Biochemist: The target is a bacterial STAS domain-containing protein: MQIVKIKQDMDAAAMASMKSEFEVLAASPKGIRLDLEKVEFIDSSGVGGIVFLFKRLRERSLDLSLINVDGQPLRLMQELRLGFLIKDIGGDLA

The starting binder is an antibody Fv, numbered sequentially along each chain: VH: QVQLQQSGAELMKPGASVKISCKATGYTPTISGFAWVKQRPGHGLEWIGEIFPELGKINYNEKFKGKATFTADTSSNTAYMQLSSLTSEDSAVYYCARFDIDLQAMDYWGQGTTLTVSS VL: DIQMTQTTSSLSASLGDRVTISCRASQDIFDFLNWYQQKPDGTVKLLIYYADDLQSGVPSRFSGSGSGTDYSLTISNLEQEDIATYFCQQVLMLPLTFGGGTKLEIK

What does the site look like?

Structural biologist: Largely helical. The light chain covers a hydrophobic patch including target Val51, Phe54, Leu80 and Phe84, and pairs acidic residues with target Lys55 and Arg58. Both chains meet the target's loop residue Arg81. All structures and binding changes here are computed predictions, not observations.

Biochemist: How does light D53K change affinity?

Structural biologist: It probably lowers it sharply. Asp53 in CDR-L2 forms a salt bridge with target Arg58. With lysine, no reliable pose emerges, plausibly because two positive charges repel.

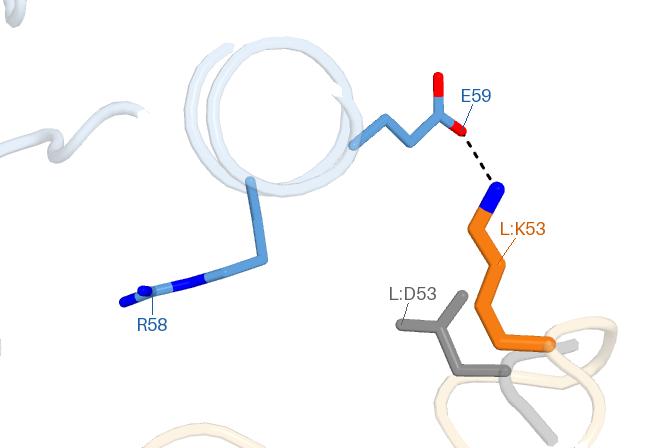
Light D53K near target Arg58 and Glu59, with the old side chain gray, the new one orange and target residues blue. Each close-up shows one of several predicted models, with close polar atoms joined by dashes; the text goes by what most predictions agree on, which may be fewer bonds.

Biochemist: Would light V91D compromise the hold?

Structural biologist: Likely yes, severely. Val91 in CDR-L3 only grazes target Arg81, and aspartate leaves no convincing pose. Burying a charge may cost more than the nearby arginine repays.

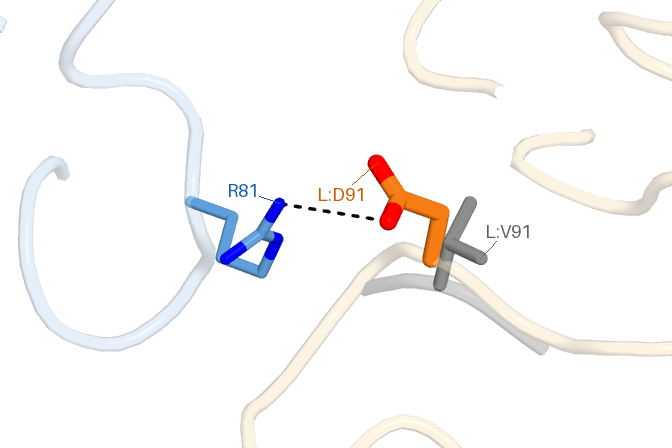
Light V91D beside target Arg81.

Biochemist: Is heavy I31R enhancing, neutral or detrimental?

Structural biologist: Enhancing, by prediction, so it enters the working design. In CDR-H1, isoleucine brushes target Leu93, while arginine brushes target Phe84. Such faint contacts don't explain the gain.

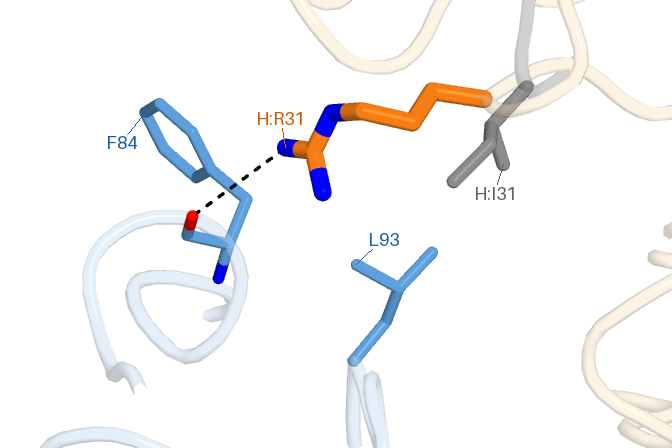
Heavy I31R with target Phe84 and Leu93.

Biochemist: Where does light D53E stand against the working design?

Structural biologist: Ahead in predicted binding, and it is kept. Both acids form the salt bridge with target Arg58; glutamate's extra methylene may allow a more comfortable geometry.

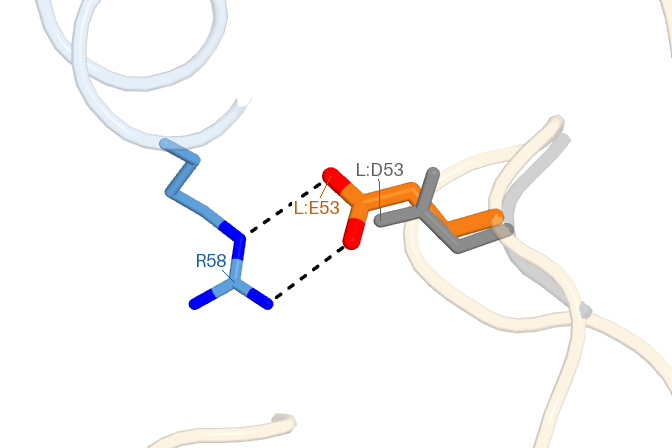
Light D53E beside target Arg58.

Biochemist: Do heavy Q104I and light Y50F together disrupt association?

Structural biologist: Yes, badly, in the prediction. Gln104 in CDR-H3 rests against target Phe84, whereas isoleucine only skims target Arg81. Light Phe50 keeps tyrosine's packing on target Phe54 and Arg58 but loses its backbone hydrogen bond to Lys55. Heavy Phe99 gains target Arg81, while light Phe30 and Phe32 lose target Ser44 and Phe84, respectively. Neither change can be blamed alone.

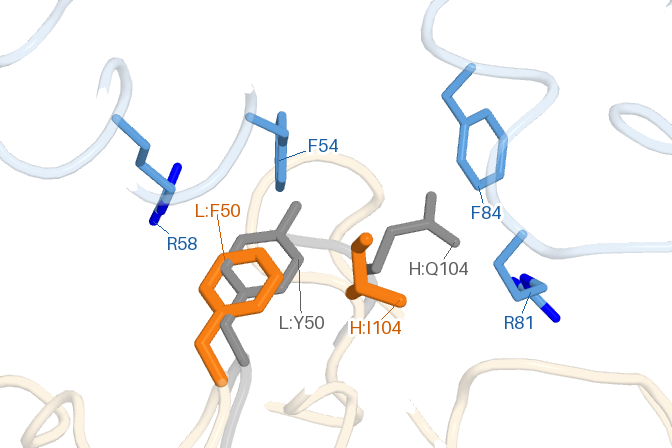
Light Y50F and heavy Q104I with target Phe54, Arg58, Arg81 and Phe84.

Biochemist: Could light Y50I tighten the hold?

Structural biologist: No, the predicted hold stays similar, so tyrosine remains. Isoleucine preserves the packing on target Phe54 and Arg58 and the backbone bond, and adds packing on Lys55, though light Glu53 now lies near the like-charged target Glu59. Apparently neither ring nor hydroxyl is essential here.

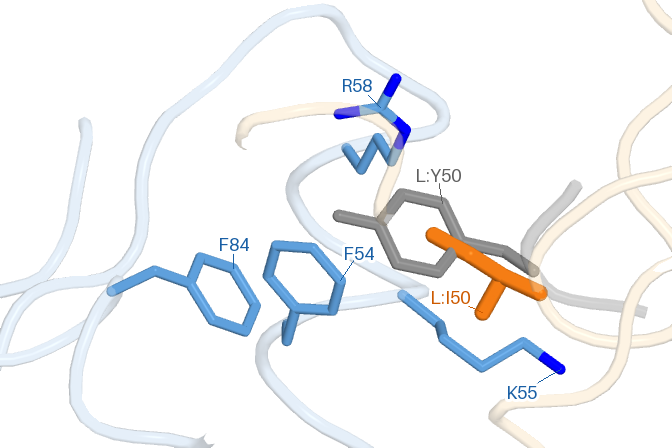
Light Y50I with target Phe54, Lys55, Arg58 and Phe84.

Biochemist: What do heavy I101L and light L94V do to affinity?

Structural biologist: They probably lower it. In the working design, heavy Ile101 lies against target Phe84 and light Leu94 against target Arg81. Both replacements make only glancing contacts, so lost packing at either position could be responsible.

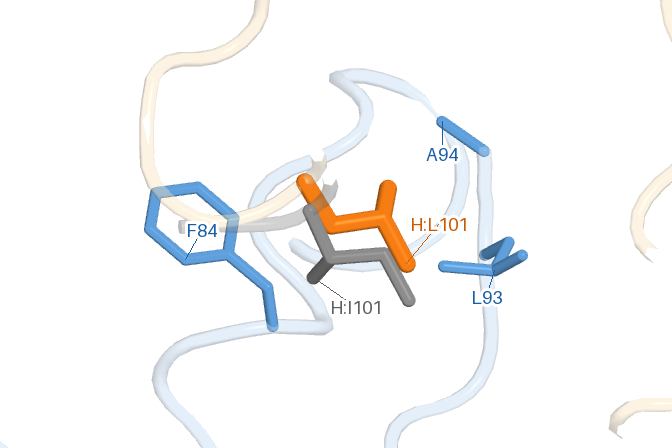
Heavy I101L with target Phe84, Leu93 and Ala94.

Biochemist: Is heavy N59R likely to compromise the hold?

Structural biologist: Yes, the modelled hold weakens. Asn59 in CDR-H2 scarcely reaches target Arg81. Arginine puts a positive charge close to it, presumably causing repulsion.

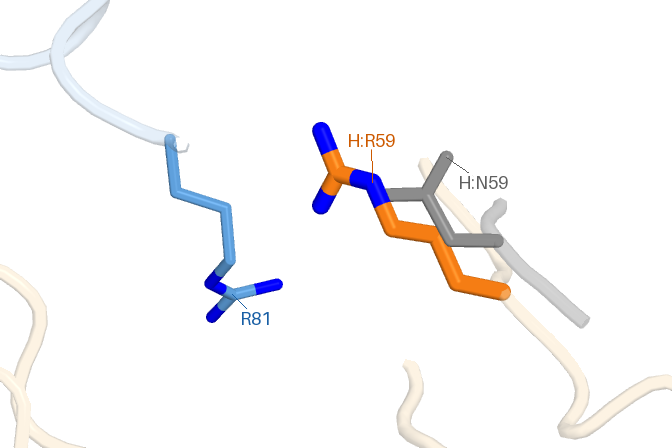
Heavy N59R beside target Arg81.

Biochemist: How would you classify light D31Q with light E53W?

Structural biologist: As detrimental to predicted affinity. In CDR-L1, Gln31 still packs on target Lys55 but trades aspartate's salt bridge for a hydrogen bond. Trp53 spreads over target Lys55, Arg58 and Glu59, giving up the Arg58 bridge, and light Tyr50 loses that arginine too. The new packing seemingly cannot offset the combined losses.

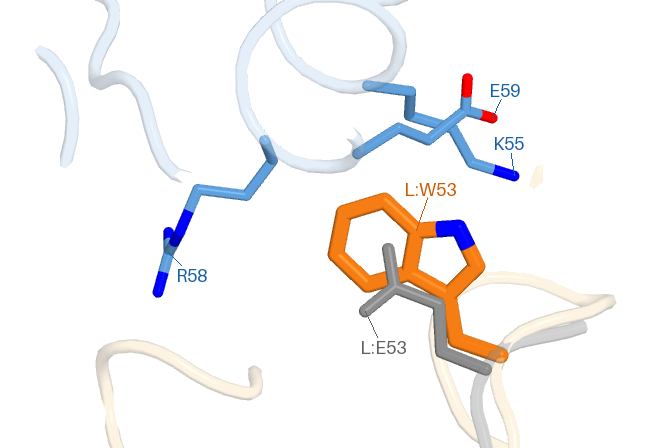
Light E53W with target Lys55, Arg58 and Glu59.

Biochemist: Where does a design with light L94S and L96D stand?

Structural biologist: Far behind the working design in predicted binding. Both CDR-L3 leucines pack against target Arg81. Serine hardly touches it or target Glu79, while aspartate forms a salt bridge with Arg81. Hydrophobic cover for that arginine may be worth more than the new charge pair.

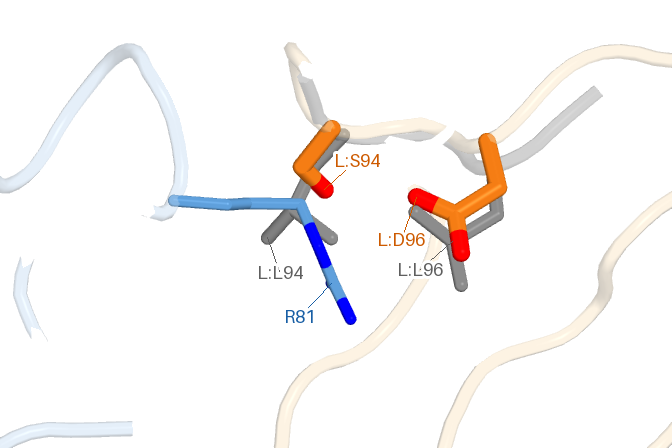
Light L94S and L96D around target Arg81.

Biochemist: Does heavy E50R disrupt association?

Structural biologist: Yes, severely, by prediction. Glu50 in CDR-H2 forms a salt bridge with target Arg81, and the reversal yields no dependable pose. Repulsion and added bulk are plausible causes.

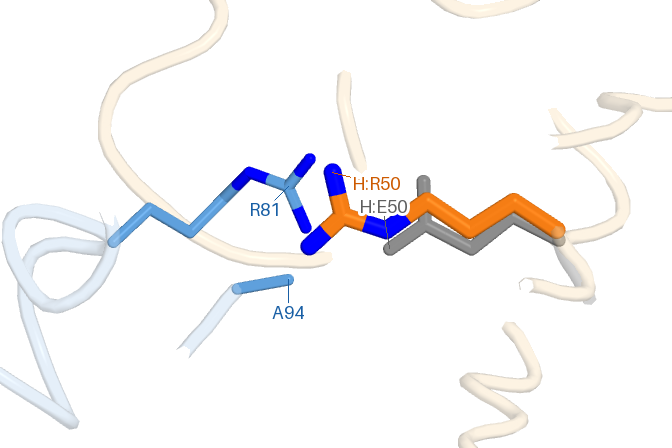
Heavy E50R laid onto the earlier design's pose, with target Arg81 and Ala94.

Biochemist: Could heavy L55V give a tighter hold?

Structural biologist: No, the expected hold is about the same, so leucine stays. This CDR-H2 leucine now only brushes target Asp92. Valine packs on target Leu93, and heavy Ile101 gains target Ala94, but contacts with this tail seem to add little.

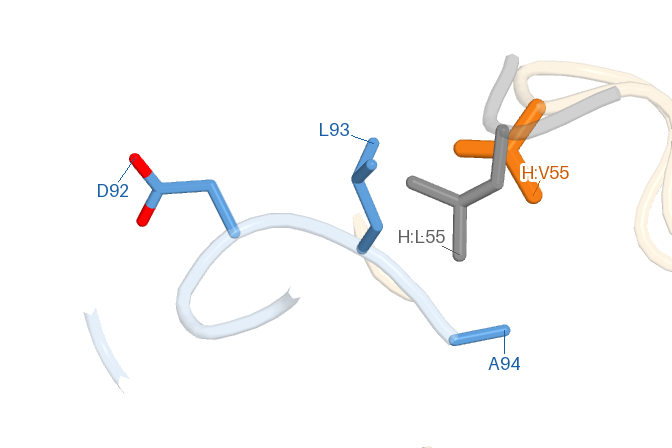
Heavy L55V with target Asp92, Leu93 and Ala94.

Biochemist: How do heavy L55F and light F32V change affinity?

Structural biologist: They probably lower it greatly. Neither new residue keeps a stable contact. Heavy Leu55 has little to lose, whereas light Phe32 sits against target Leu82 and Phe84. I suspect the missing ring, though the pair doesn't isolate it.

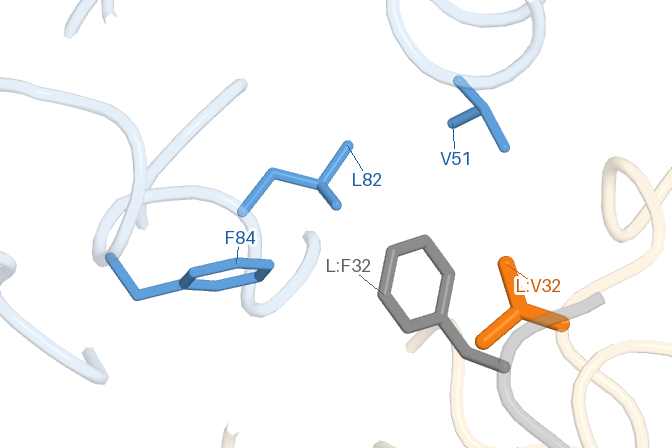
Light F32V with target Val51, Leu82 and Phe84.

Biochemist: Would light D31L with light L94Y compromise the hold?

Structural biologist: Unlikely; the predicted hold tightens, and both join the working design. Leu31 keeps aspartate's packing on target Lys55 without the salt bridge, and light Glu53 now pairs with that lysine. Tyr94 packs on target Arg81 as leucine does and adds a hydrogen bond. Heavy Gln104 also bonds to that arginine, while heavy Glu50 loses its bridge. Both basic residues find new partners, which may explain the gain, but the credit cannot be divided.

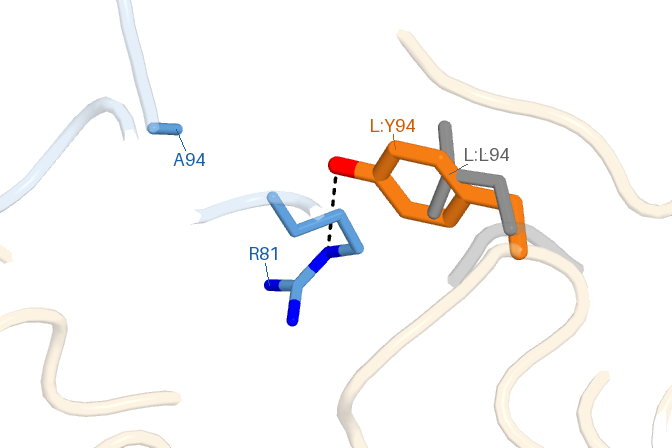
Light L94Y with target Arg81 and Ala94.

Biochemist: Are heavy I101Y and light F30Y enhancing, neutral or detrimental?

Structural biologist: Strongly detrimental, by prediction. Heavy Ile101 by now only grazes target Phe84; tyrosine bonds to its backbone and packs on it and Leu93. Light Tyr30 keeps phenylalanine's contacts with target Val47, Gly48 and Val51 but loses Ser44. The contacts don't explain so large a drop.

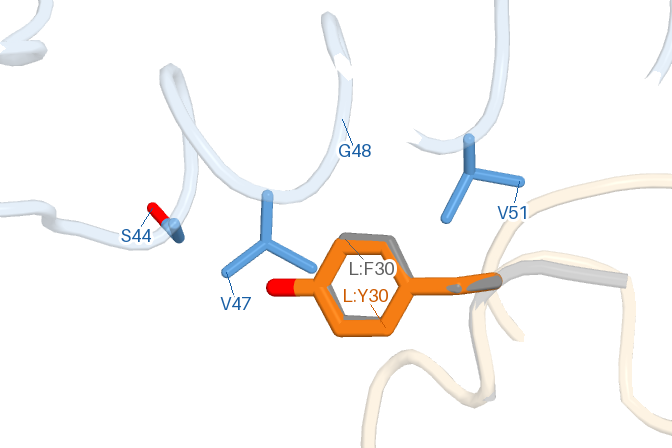
Light F30Y with target Ser44, Val47, Gly48 and Val51.

Biochemist: Which design is best overall?

Structural biologist: The one carrying heavy I31R and light D31L, D53E and L94Y, with a confidently modelled interface and predicted binding far better than the start: VH: QVQLQQSGAELMKPGASVKISCKATGYTPTRSGFAWVKQRPGHGLEWIGEIFPELGKINYNEKFKGKATFTADTSSNTAYMQLSSLTSEDSAVYYCARFDIDLQAMDYWGQGTTLTVSS VL: DIQMTQTTSSLSASLGDRVTISCRASQDIFLFLNWYQQKPDGTVKLLIYYADELQSGVPSRFSGSGSGTDYSLTISNLEQEDIATYFCQQVLMYPLTFGGGTKLEIK

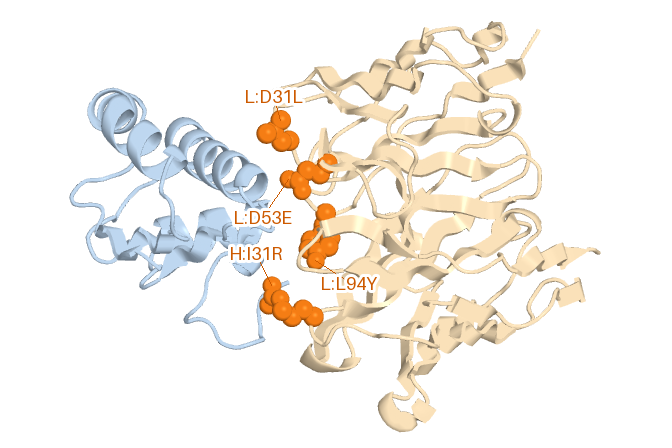
The final complex, with the target pale blue, the binder pale orange and side chains that differ from the start as orange spheres.

Biochemist: What does this target want from a binder?

Structural biologist: The predictions favor an interface carried mainly by the light chain. Its Phe30 and Phe32 cover the hydrophobic patch, with Leu92 and Met93 on target Leu80. Light position 50 takes tyrosine or isoleucine against target Phe54. Acids at light 52 and 53, preferably glutamate at 53, meet target Lys55 and Arg58, with light Leu31 alongside the lysine.

Target Arg81 appears to suit packing plus hydrogen bonds, supplied by light Tyr94, Leu96, the Val91 backbone and heavy Gln104, which also covers target Phe84. Arginine is favored at heavy 31, for unclear reasons.

The predictions disfavor positive charges at light 53 or heavy 50 and 59, and aspartate at light 91. From paired changes, they more tentatively warn against shrinking light 32 or 94, putting an acid at light 96, or placing tyrosines at light 30 and heavy 101.